Engineer: The target is nitrogen regulatory protein P-II from Mycobacterium tuberculosis: MKLITAIVKPFTLDDVKTSLEDAGVLGMTVSEIQGYGRQKGHTEVYRGAEYSVDFVPKVRIEVVVDDSIVDKVVDSIVRAARTGKIGDGKVWVSPVDTIVRVRTGERGHDAL

The starting antibody Fv, numbered sequentially along each chain, is: VH: EVTLKESGPALVKPTQTLTLTCTFSGFSLNELFVSVGWIRQPPGKALEWLANISHSDTKYYNPSLKNRLTISKDTSKNQVVLTMTNMDPVDTATYYCARTYLAIDDVWGQGTMVTVSS VL: DIQMTQSPSSLSASVGDRVTITCLASEDISDYLAWYQQKPGKAPKLLIYAADKLQSGVPSRFSGSGSGTDYTLTISSLQPEDFATYYCQQRYRYPATFGGGTKVEIK

Folding the sequences together gives this model.
Amino acid sequence: MKLITAIVKPFTLDDVKTSLEDAGVLGMTVSEIQGYGRQKGHTEVYRGAEYSVDFVPKVRIEVVVDDSIVDKVVDSIVRAARTGKIGDGKVWVSPVDTIVRVRTGERGHDAL
Amino acid sequence: EVTLKESGPALVKPTQTLTLTCTFSGFSLNELFVSVGWIRQPPGKALEWLANISHSDTKYYNPSLKNRLTISKDTSKNQVVLTMTNMDPVDTATYYCARTYLAIDDVWGQGTMVTVSS
Amino acid sequence: DIQMTQSPSSLSASVGDRVTITCLASEDISDYLAWYQQKPGKAPKLLIYAADKLQSGVPSRFSGSGSGTDYTLTISSLQPEDFATYYCQQRYRYPATFGGGTKVEIK
Repeated sequence: MKLITAIVKPFTLDDVKTSLEDAGVLGMTVSEIQGYGRQKGHTEVYRGAEYSVDFVPKVRIEVVVDDSIVDKVVDSIVRAARTGKIGDGKVWVSPVDTIVRVRTGERGHDAL
Repeated sequence: EVTLKESGPALVKPTQTLTLTCTFSGFSLNELFVSVGWIRQPPGKALEWLANISHSDTKYYNPSLKNRLTISKDTSKNQVVLTMTNMDPVDTATYYCARTYLAIDDVWGQGTMVTVSS
Repeated sequence: DIQMTQSPSSLSASVGDRVTITCLASEDISDYLAWYQQKPGKAPKLLIYAADKLQSGVPSRFSGSGSGTDYTLTISSLQPEDFATYYCQQRYRYPATFGGGTKVEIK
């Protein structure tokens, strides 16, 4: 089992959802986040208010998948979220040792 | 259908506090990636963003007006309220509320004209 | 703050003309750009989002292009109903900011 985490631009979310559904992924969680990326020309963040306005709106997507489809799902997210421009985001993969469906207590693959 | 409507006084005297209410339908401020914002436009001039409030109650204010603005919401009533203190004739404008979805102001209210004069 | 410089401030054109409006951001806004149409006495209407994506219900004669700091709205064949003022807006960083507007007049 792997957790795939993606940080993408907000306006690409609908395309990413569609791409994941086409890849057979039906369960995902999404959250609204603020990202701090590299800021060319910004050399000073001194005042609290100015510091707080340097963050950029982003969306975090999380899915748990079987190892067998990890590369396919990563590719689906990247293709759908890519604009070719700065700030397109990142996708990373983490191991998941235990997964349990809260409603039924099912574990591992059966929890998916 | 998503709609928003602004309400409040058409005339305010200098130094008074303006209170505007945005009433919306067709969406809820409980929805992810949704916020409601306020934008104003002085007669014959460009649009100026004022404030936004998100579904998670995160508030953003234009720094040039920060100490004068307060934004709040009542999700159960589908309302967002903007308060602006110490009104001045230069604040005479049409005030709009808008839904912000995925960082896009995709639906706007019709606007309400607020005149600040003696 | 990110300044949005819009040009021209006004233009006159004939029905059927190709019209181009430009918007220059003071720093890279990575396609966090929208274009709005505003007719006299009306609220702004979203035309283009994410720099080049057409909003539902907007005629295909409207298109957006550009990247980084330089963005363009094009009307491929101007129609009588396109007489309006057009605004660009960035929502890359707070405060959200608008261009100064471009008034399009029909000759």

Analyst: Every structure and outcome here comes from computational prediction, with nothing measured in an experiment.

Engineer: Does VH L102F with VL S30L strengthen the binder's hold on the target?

Analyst: No, predicted binding gets far weaker. Originally, VH L102 rests against target P10, and VL S30 hydrogen-bonds to target K9 and the I86 backbone. The edited design has no reliable bound structure, so contacts cannot show which edit is responsible.

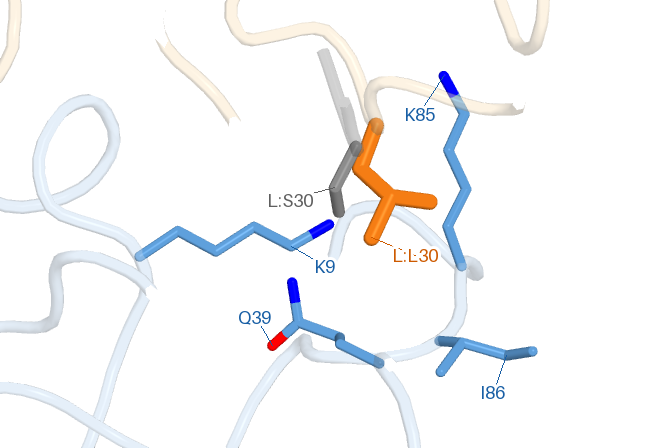
VL S30L near target K9, Q39, K85 and I86, with the old side chain gray, the new one orange and target residues blue. Each close-up shows one of several predicted models, with close polar atoms joined by dashes; the text goes by what most predictions agree on, which may be fewer bonds.

Engineer: Is binding lower or higher after VH E31K, H55Y and A103P?

Analyst: Lower, as modelled. At the start, VH E31 has no stable contact, VH H55 hydrogen-bonds to target E32, and VH A103 grazes target P10 and P57. Proline might distort CDR-H3, but the new complex is too uncertain to tell.

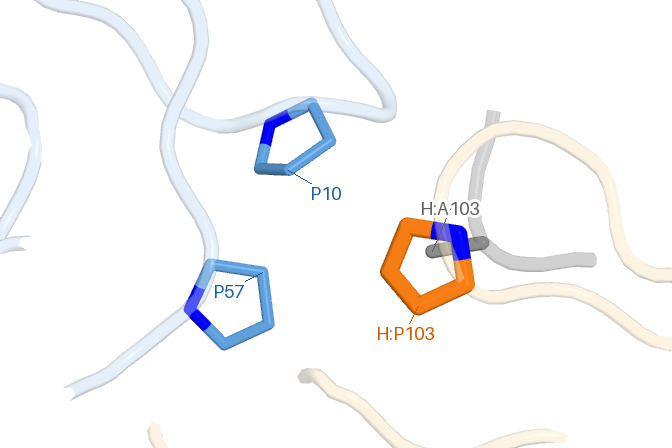
VH A103P beside target P10 and P57.

Engineer: Would VL R91L with R93T be a step backward?

Analyst: No, the prediction is more like standing still. VL 91 only brushes target P57 either way. VL T93 gives up arginine's packing against target D54 but hydrogen-bonds to the backbone of target V53 and F55, plausibly an even trade.

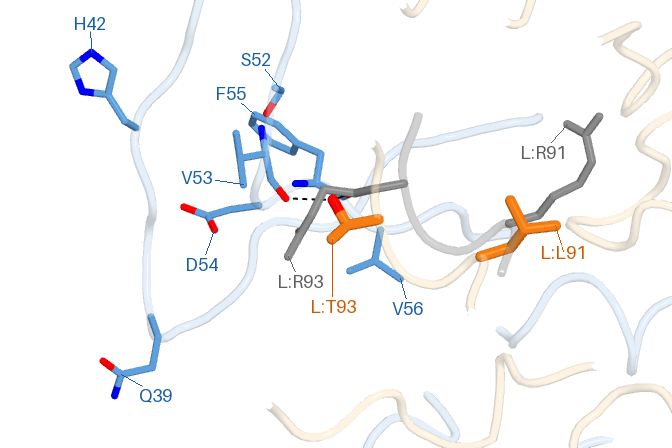
VL R93T and R91L, with target V53, D54 and F55.

Engineer: How would you classify VH L32W and F33M with VL R93H: enhancing, neutral or detrimental?

Analyst: Neutral for predicted affinity. VH M33 keeps phenylalanine's contacts with target E32 and V59 but loses L13, V30 and S31, and VH W32 hardly engages. VL H93 reaches target Q39 and H42, which may compensate.

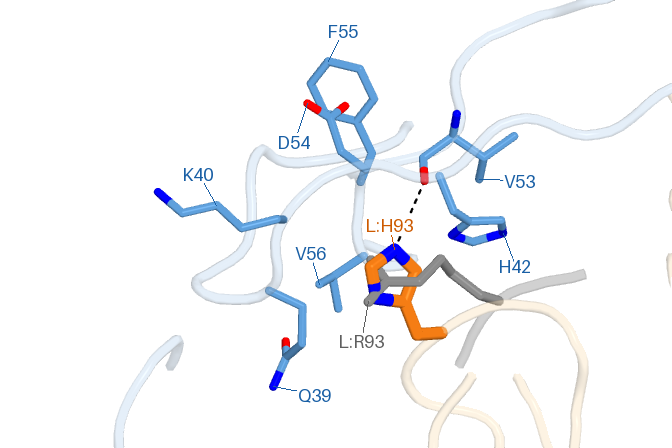
VL R93H among target Q39, H42, V53 and D54.

Engineer: Would VH H55Y and A103I with VL R91L hurt the binder's grip?

Analyst: No, binding is expected to hold steady. VH I103 settles against target P10 and P57, which alanine only grazes, but VH Y55 lacks histidine's hydrogen bond to target E32. The two effects may cancel, while VL L91 stays peripheral.

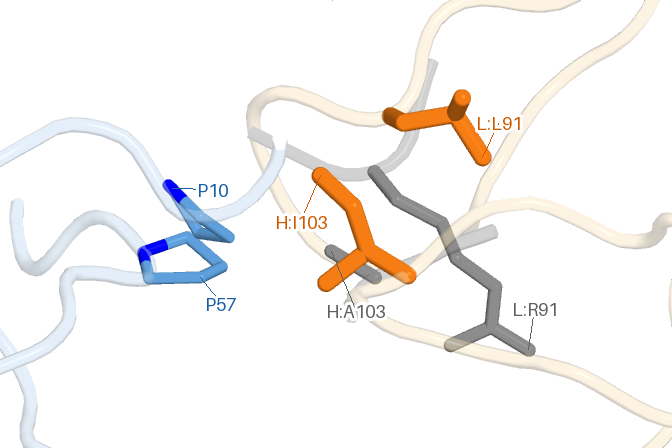
VH A103I and VL R91L, with target P10 and P57.

Engineer: Does VH L102Y with VL S30Y and Y94V strengthen binding?

Analyst: No, computed binding weakens, and no dependable arrangement emerges. Large rings replace the VH leucine against target P10 and the VL serine bonded to target K9 and I86, so crowding is one possibility. The original VL Y94 only skims target V53.

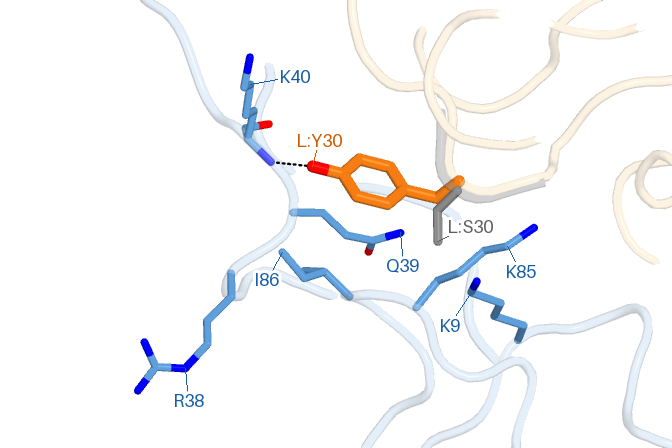
VL S30Y near target K9, Q39 and I86.

Engineer: Is binding lower or higher with VH Y60N plus VL A50W and R93S?

Analyst: Lower, by prediction. VL A50 sits against target F11, where tryptophan may not fit. VL R93 lies along target V53 and D54, and VH Y60 just reaches target Q34. Without a trustworthy structure for their replacements, the cause stays open.

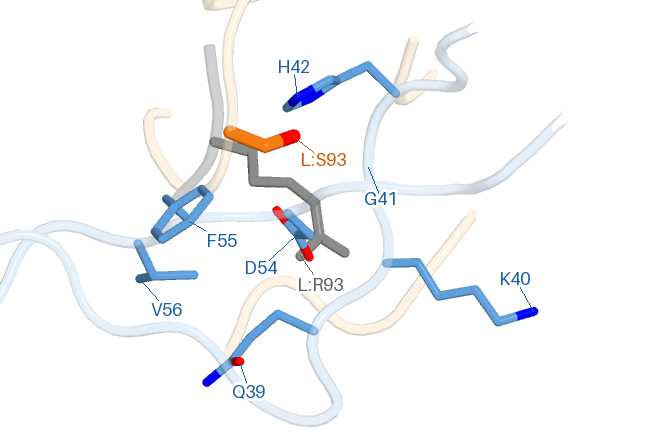
VL R93S near target Q39, H42 and D54.

Engineer: Would VL S30L with Y94V set the binder back?

Analyst: No, predicted binding stays level, so the start remains the running best. VL L30 keeps the backbone hydrogen bond to target K9 and trades serine's other bonds for packing against target I86. VL 94 still only skims target V53. Since this pair is tolerated, suspicion for the earlier losses shifts toward the aromatics at VH 102, though neither is tested alone.

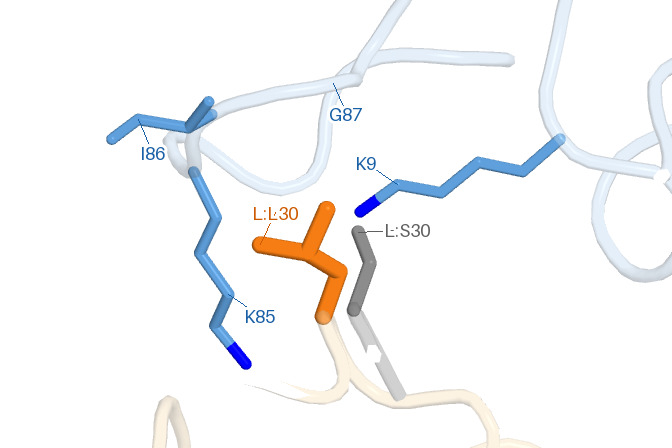
VL S30L beside target K9, K85, I86 and G87.

Engineer: Are VH L32M and S54N with VL Y92I enhancing, neutral or detrimental?

Analyst: Enhancing, in the prediction, and this design becomes the running best. Flexible VH M32 lies against target V30 and S31, where leucine only brushes V30. VH N54 comes just within reach of target E32, and VL I92 keeps tyrosine's contact with target V56. No single edit can take the credit.

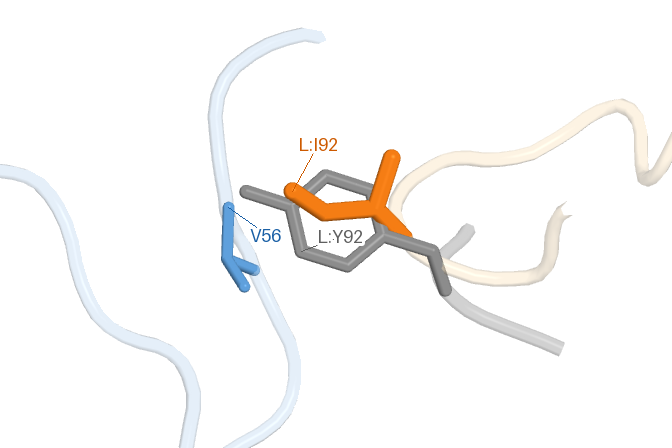
VL Y92I beside target V56.

Engineer: Would the reversions VH M32L and VL I92Y hurt its grip?

Analyst: No, modelled binding holds steady, and the running best stands. VH L32 contacts target V30 but not S31, while VL Y92 adds a hydrogen bond to target Q39. This design differs from the start only by VH S54N, which suggests that asparagine contributes, although its faint contact does not explain how.

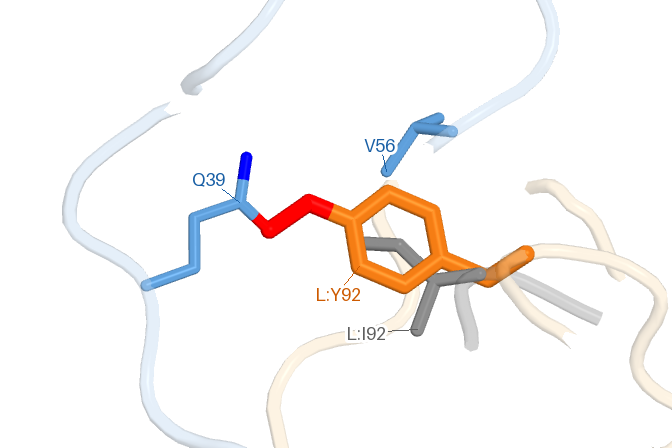
VL I92Y with target Q39 and V56.

Engineer: Do VL S30D, R91L and I92Y strengthen the hold?

Analyst: No, predicted binding stays roughly where it is. VL D30 adds a salt bridge to target K9, VL Y92 hydrogen-bonds to target Q39, and VL L91 remains marginal. Losing the links from VL K53 to target D15 and VL G66 to target K85 may offset those gains.

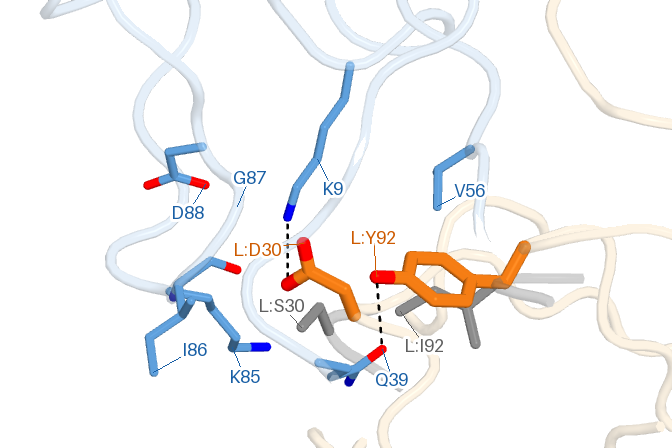
VL S30D and I92Y, with target K9, Q39 and V56.

Engineer: Is binding lower or higher after VH Y61F and Y101H with VL Y49M?

Analyst: Neither; it is computed to be essentially the same. VH 61 shifts from target A49 and Y51 to E50. VH 101 and VL 49 lose only glancing contacts with target D14 and F11, respectively, so there is probably little to lose in this design.

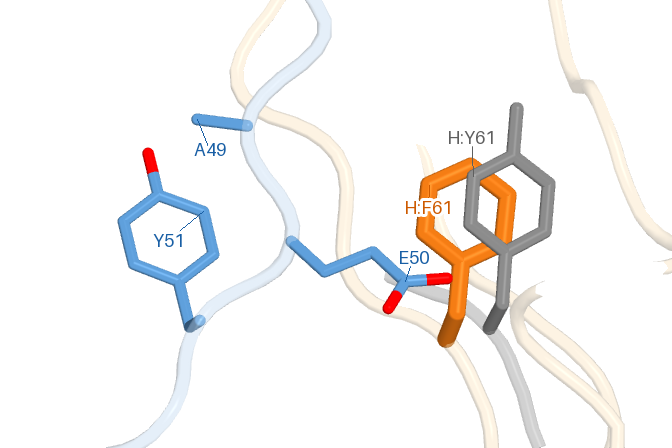
VH Y61F beside target A49, E50 and Y51.

Engineer: Would just VL S30D and I92Y be a step backward?

Analyst: No, predicted binding hardly moves. Both new side chains hydrogen-bond to target Q39, and VL D30 pairs with target K9, but the same links to target D15 and K85 disappear. Keeping VL R91 instead of leucine makes no evident difference here.

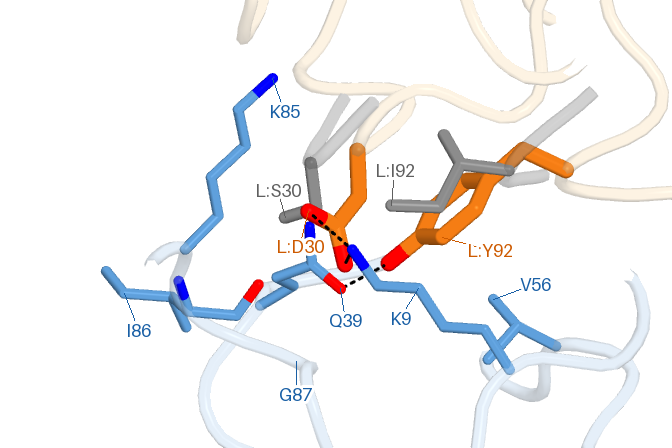
VL S30D and I92Y near target K9, Q39, V56 and K85.

Engineer: How do you classify VH M32F and K59L with VL I92L?

Analyst: Detrimental to predicted affinity, so these edits are dropped. VH F32 only grazes target V30, losing methionine's packing against V30 and S31, perhaps because a rigid ring adapts poorly. VH L59 loses lysine's contact with target A49. VL L92 still meets target V56, though VL Y32 no longer does. Any of these could contribute.

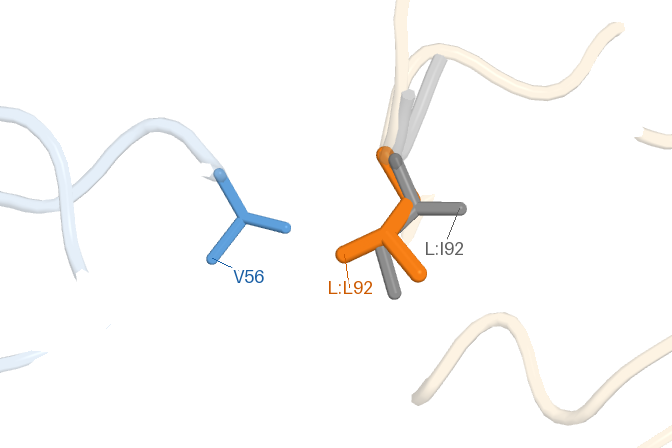
VL I92L beside target V56.

Engineer: Would VH H55Y with A103Y hurt the grip?

Analyst: No, it is predicted to improve it, and both edits join the running best. VH Y103 packs against target P10 and P57 and hydrogen-bonds to target E32, whereas alanine merely brushes P57. VH Y55 also bonds to target E32, which histidine hardly reaches in the preceding running best. Tyrosine plausibly suits VH 103 because its ring covers the prolines while its hydroxyl reaches the carboxylate.

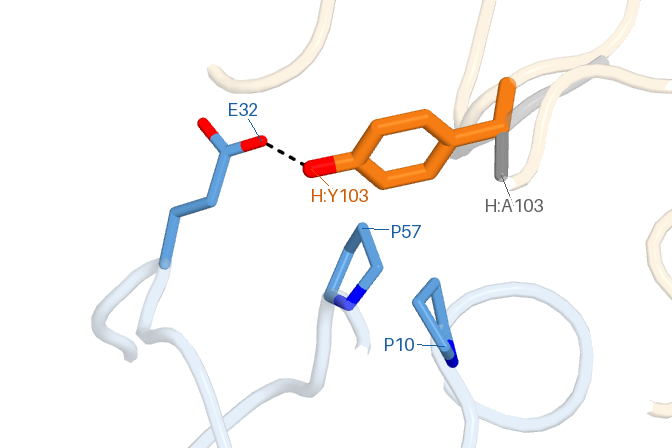
VH A103Y with target P10, E32 and P57.

Engineer: Does VH S35A with D105I strengthen binding?

Analyst: No, computed binding is about the same, and the pair is not kept. Neither position has a stable target contact before or after. Elsewhere, VL E27 gains a salt bridge to target K40 while VL D52 loses one to target K85.

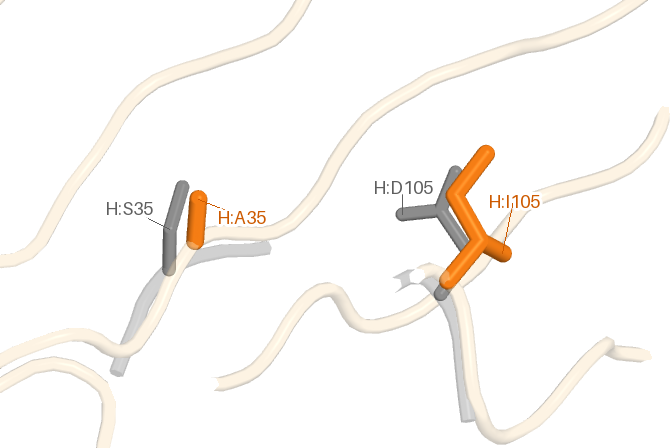
VH S35A and D105I, with no target residue close enough to draw.

Engineer: Is binding lower or higher after VH E31K and D105I with VL R91L?

Analyst: Higher, as predicted, and all three edits enter the running best. None of these positions steadily touches the target before or after, so contacts do not explain the gain. Each edit changes charge, making longer-range electrostatics or loop shape possible causes, but that is conjecture.

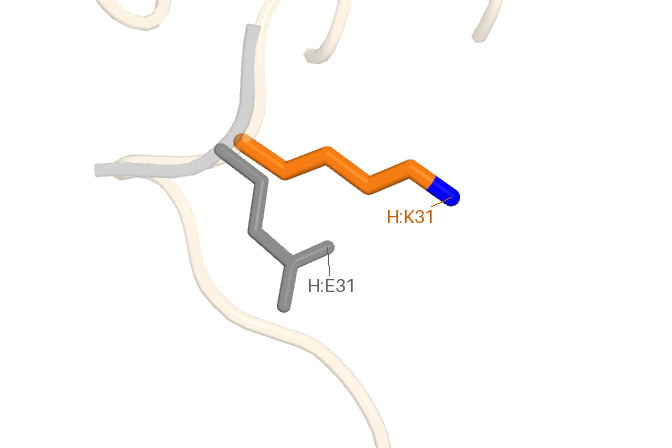
VH E31K, with no target residue near enough to show.

Engineer: Would VH N54S, Y55H and Y103A be a step backward?

Analyst: Yes, predicted binding worsens greatly. VH 54 has no stable contact either way, and VH H55 keeps the hydrogen bond to target E32. VH A103 still meets target P10 but loses P57 and the bond to E32. That points toward VH Y103, although three edits change together.

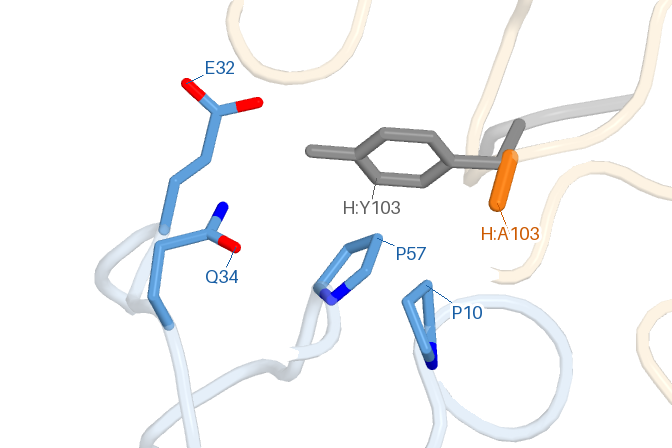
VH Y103A with target P10, E32, Q34 and P57.

Engineer: Are VH M32L and Y103V with VL I92Y enhancing, neutral or detrimental?

Analyst: Detrimental to modelled binding, so the running best stands. VH V103 keeps the packing against target P10 and P57 but cannot hydrogen-bond to E32. VH L32 loses target S31, and VL Y92 retains target V56. Those two reversions are neutral together in an earlier design, so losing the tyrosine at VH 103 is the likelier cause.

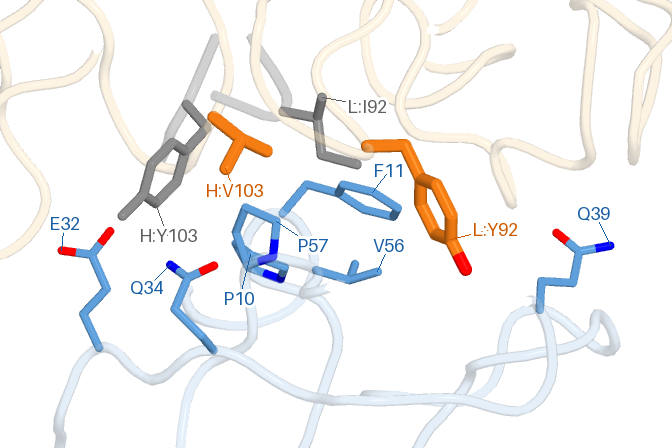
VH Y103V and VL I92Y, with target P10, E32, V56 and P57.

Engineer: Which design is best overall?

Analyst: The one carrying VH E31K, L32M, S54N, H55Y, A103Y and D105I with VL R91L and Y92I. Its predicted binding is far better than the start's, with moderate confidence in the modelled interface.

Its sequence is: VH: EVTLKESGPALVKPTQTLTLTCTFSGFSLNKMFVSVGWIRQPPGKALEWLANINYSDTKYYNPSLKNRLTISKDTSKNQVVLTMTNMDPVDTATYYCARTYLYIIDVWGQGTMVTVSS VL: DIQMTQSPSSLSASVGDRVTITCLASEDISDYLAWYQQKPGKAPKLLIYAADKLQSGVPSRFSGSGSGTDYTLTISSLQPEDFATYYCQQLIRYPATFGGGTKVEIK

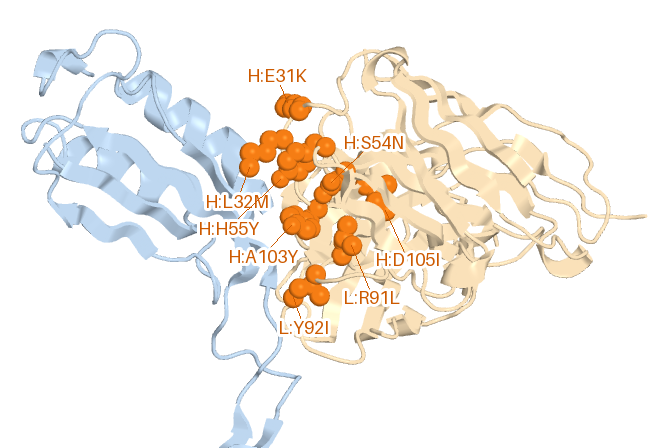
The whole final complex, with the target pale blue, the binder pale orange and side chains that differ from the start as orange spheres.

Engineer: What does this target want from a binder?

Analyst: The predictions favor nonpolar cover for the target's P10, F11, L13, V56 and P57, with hydrogen bonds alongside. The clearest case is tyrosine at VH 103, which covers both prolines and joins VH Y55 in bonding to target E32. Isoleucine and valine there supply only the packing. VL Y32 plays a similar double role, contacting target P10, F11, V56 and P57 while bonding to the P57 backbone.

Around these, the favored design places VH L102 against target P10 and L13, VH F33 across target L13, V30, E32 and V59, and the small VL A50 against target F11. Methionine or leucine serves at VH 32 beside target V30, and isoleucine or tyrosine at VL 92 beside target V56. The acidic VL D31 and D52 pair with target K85, VL R93 pairs with target D54, and VH Y101 hydrogen-bonds to target D14.

The predictions argue against shrinking VH Y103. More tentatively, since these edits never come alone, they disfavor proline at VH 103, aromatics at VH 102 and tryptophan at VL 50. Extra polar bonds to target K9 and Q39 bring no net predicted gain, so a new contact is best weighed against what the rest of the interface gives up.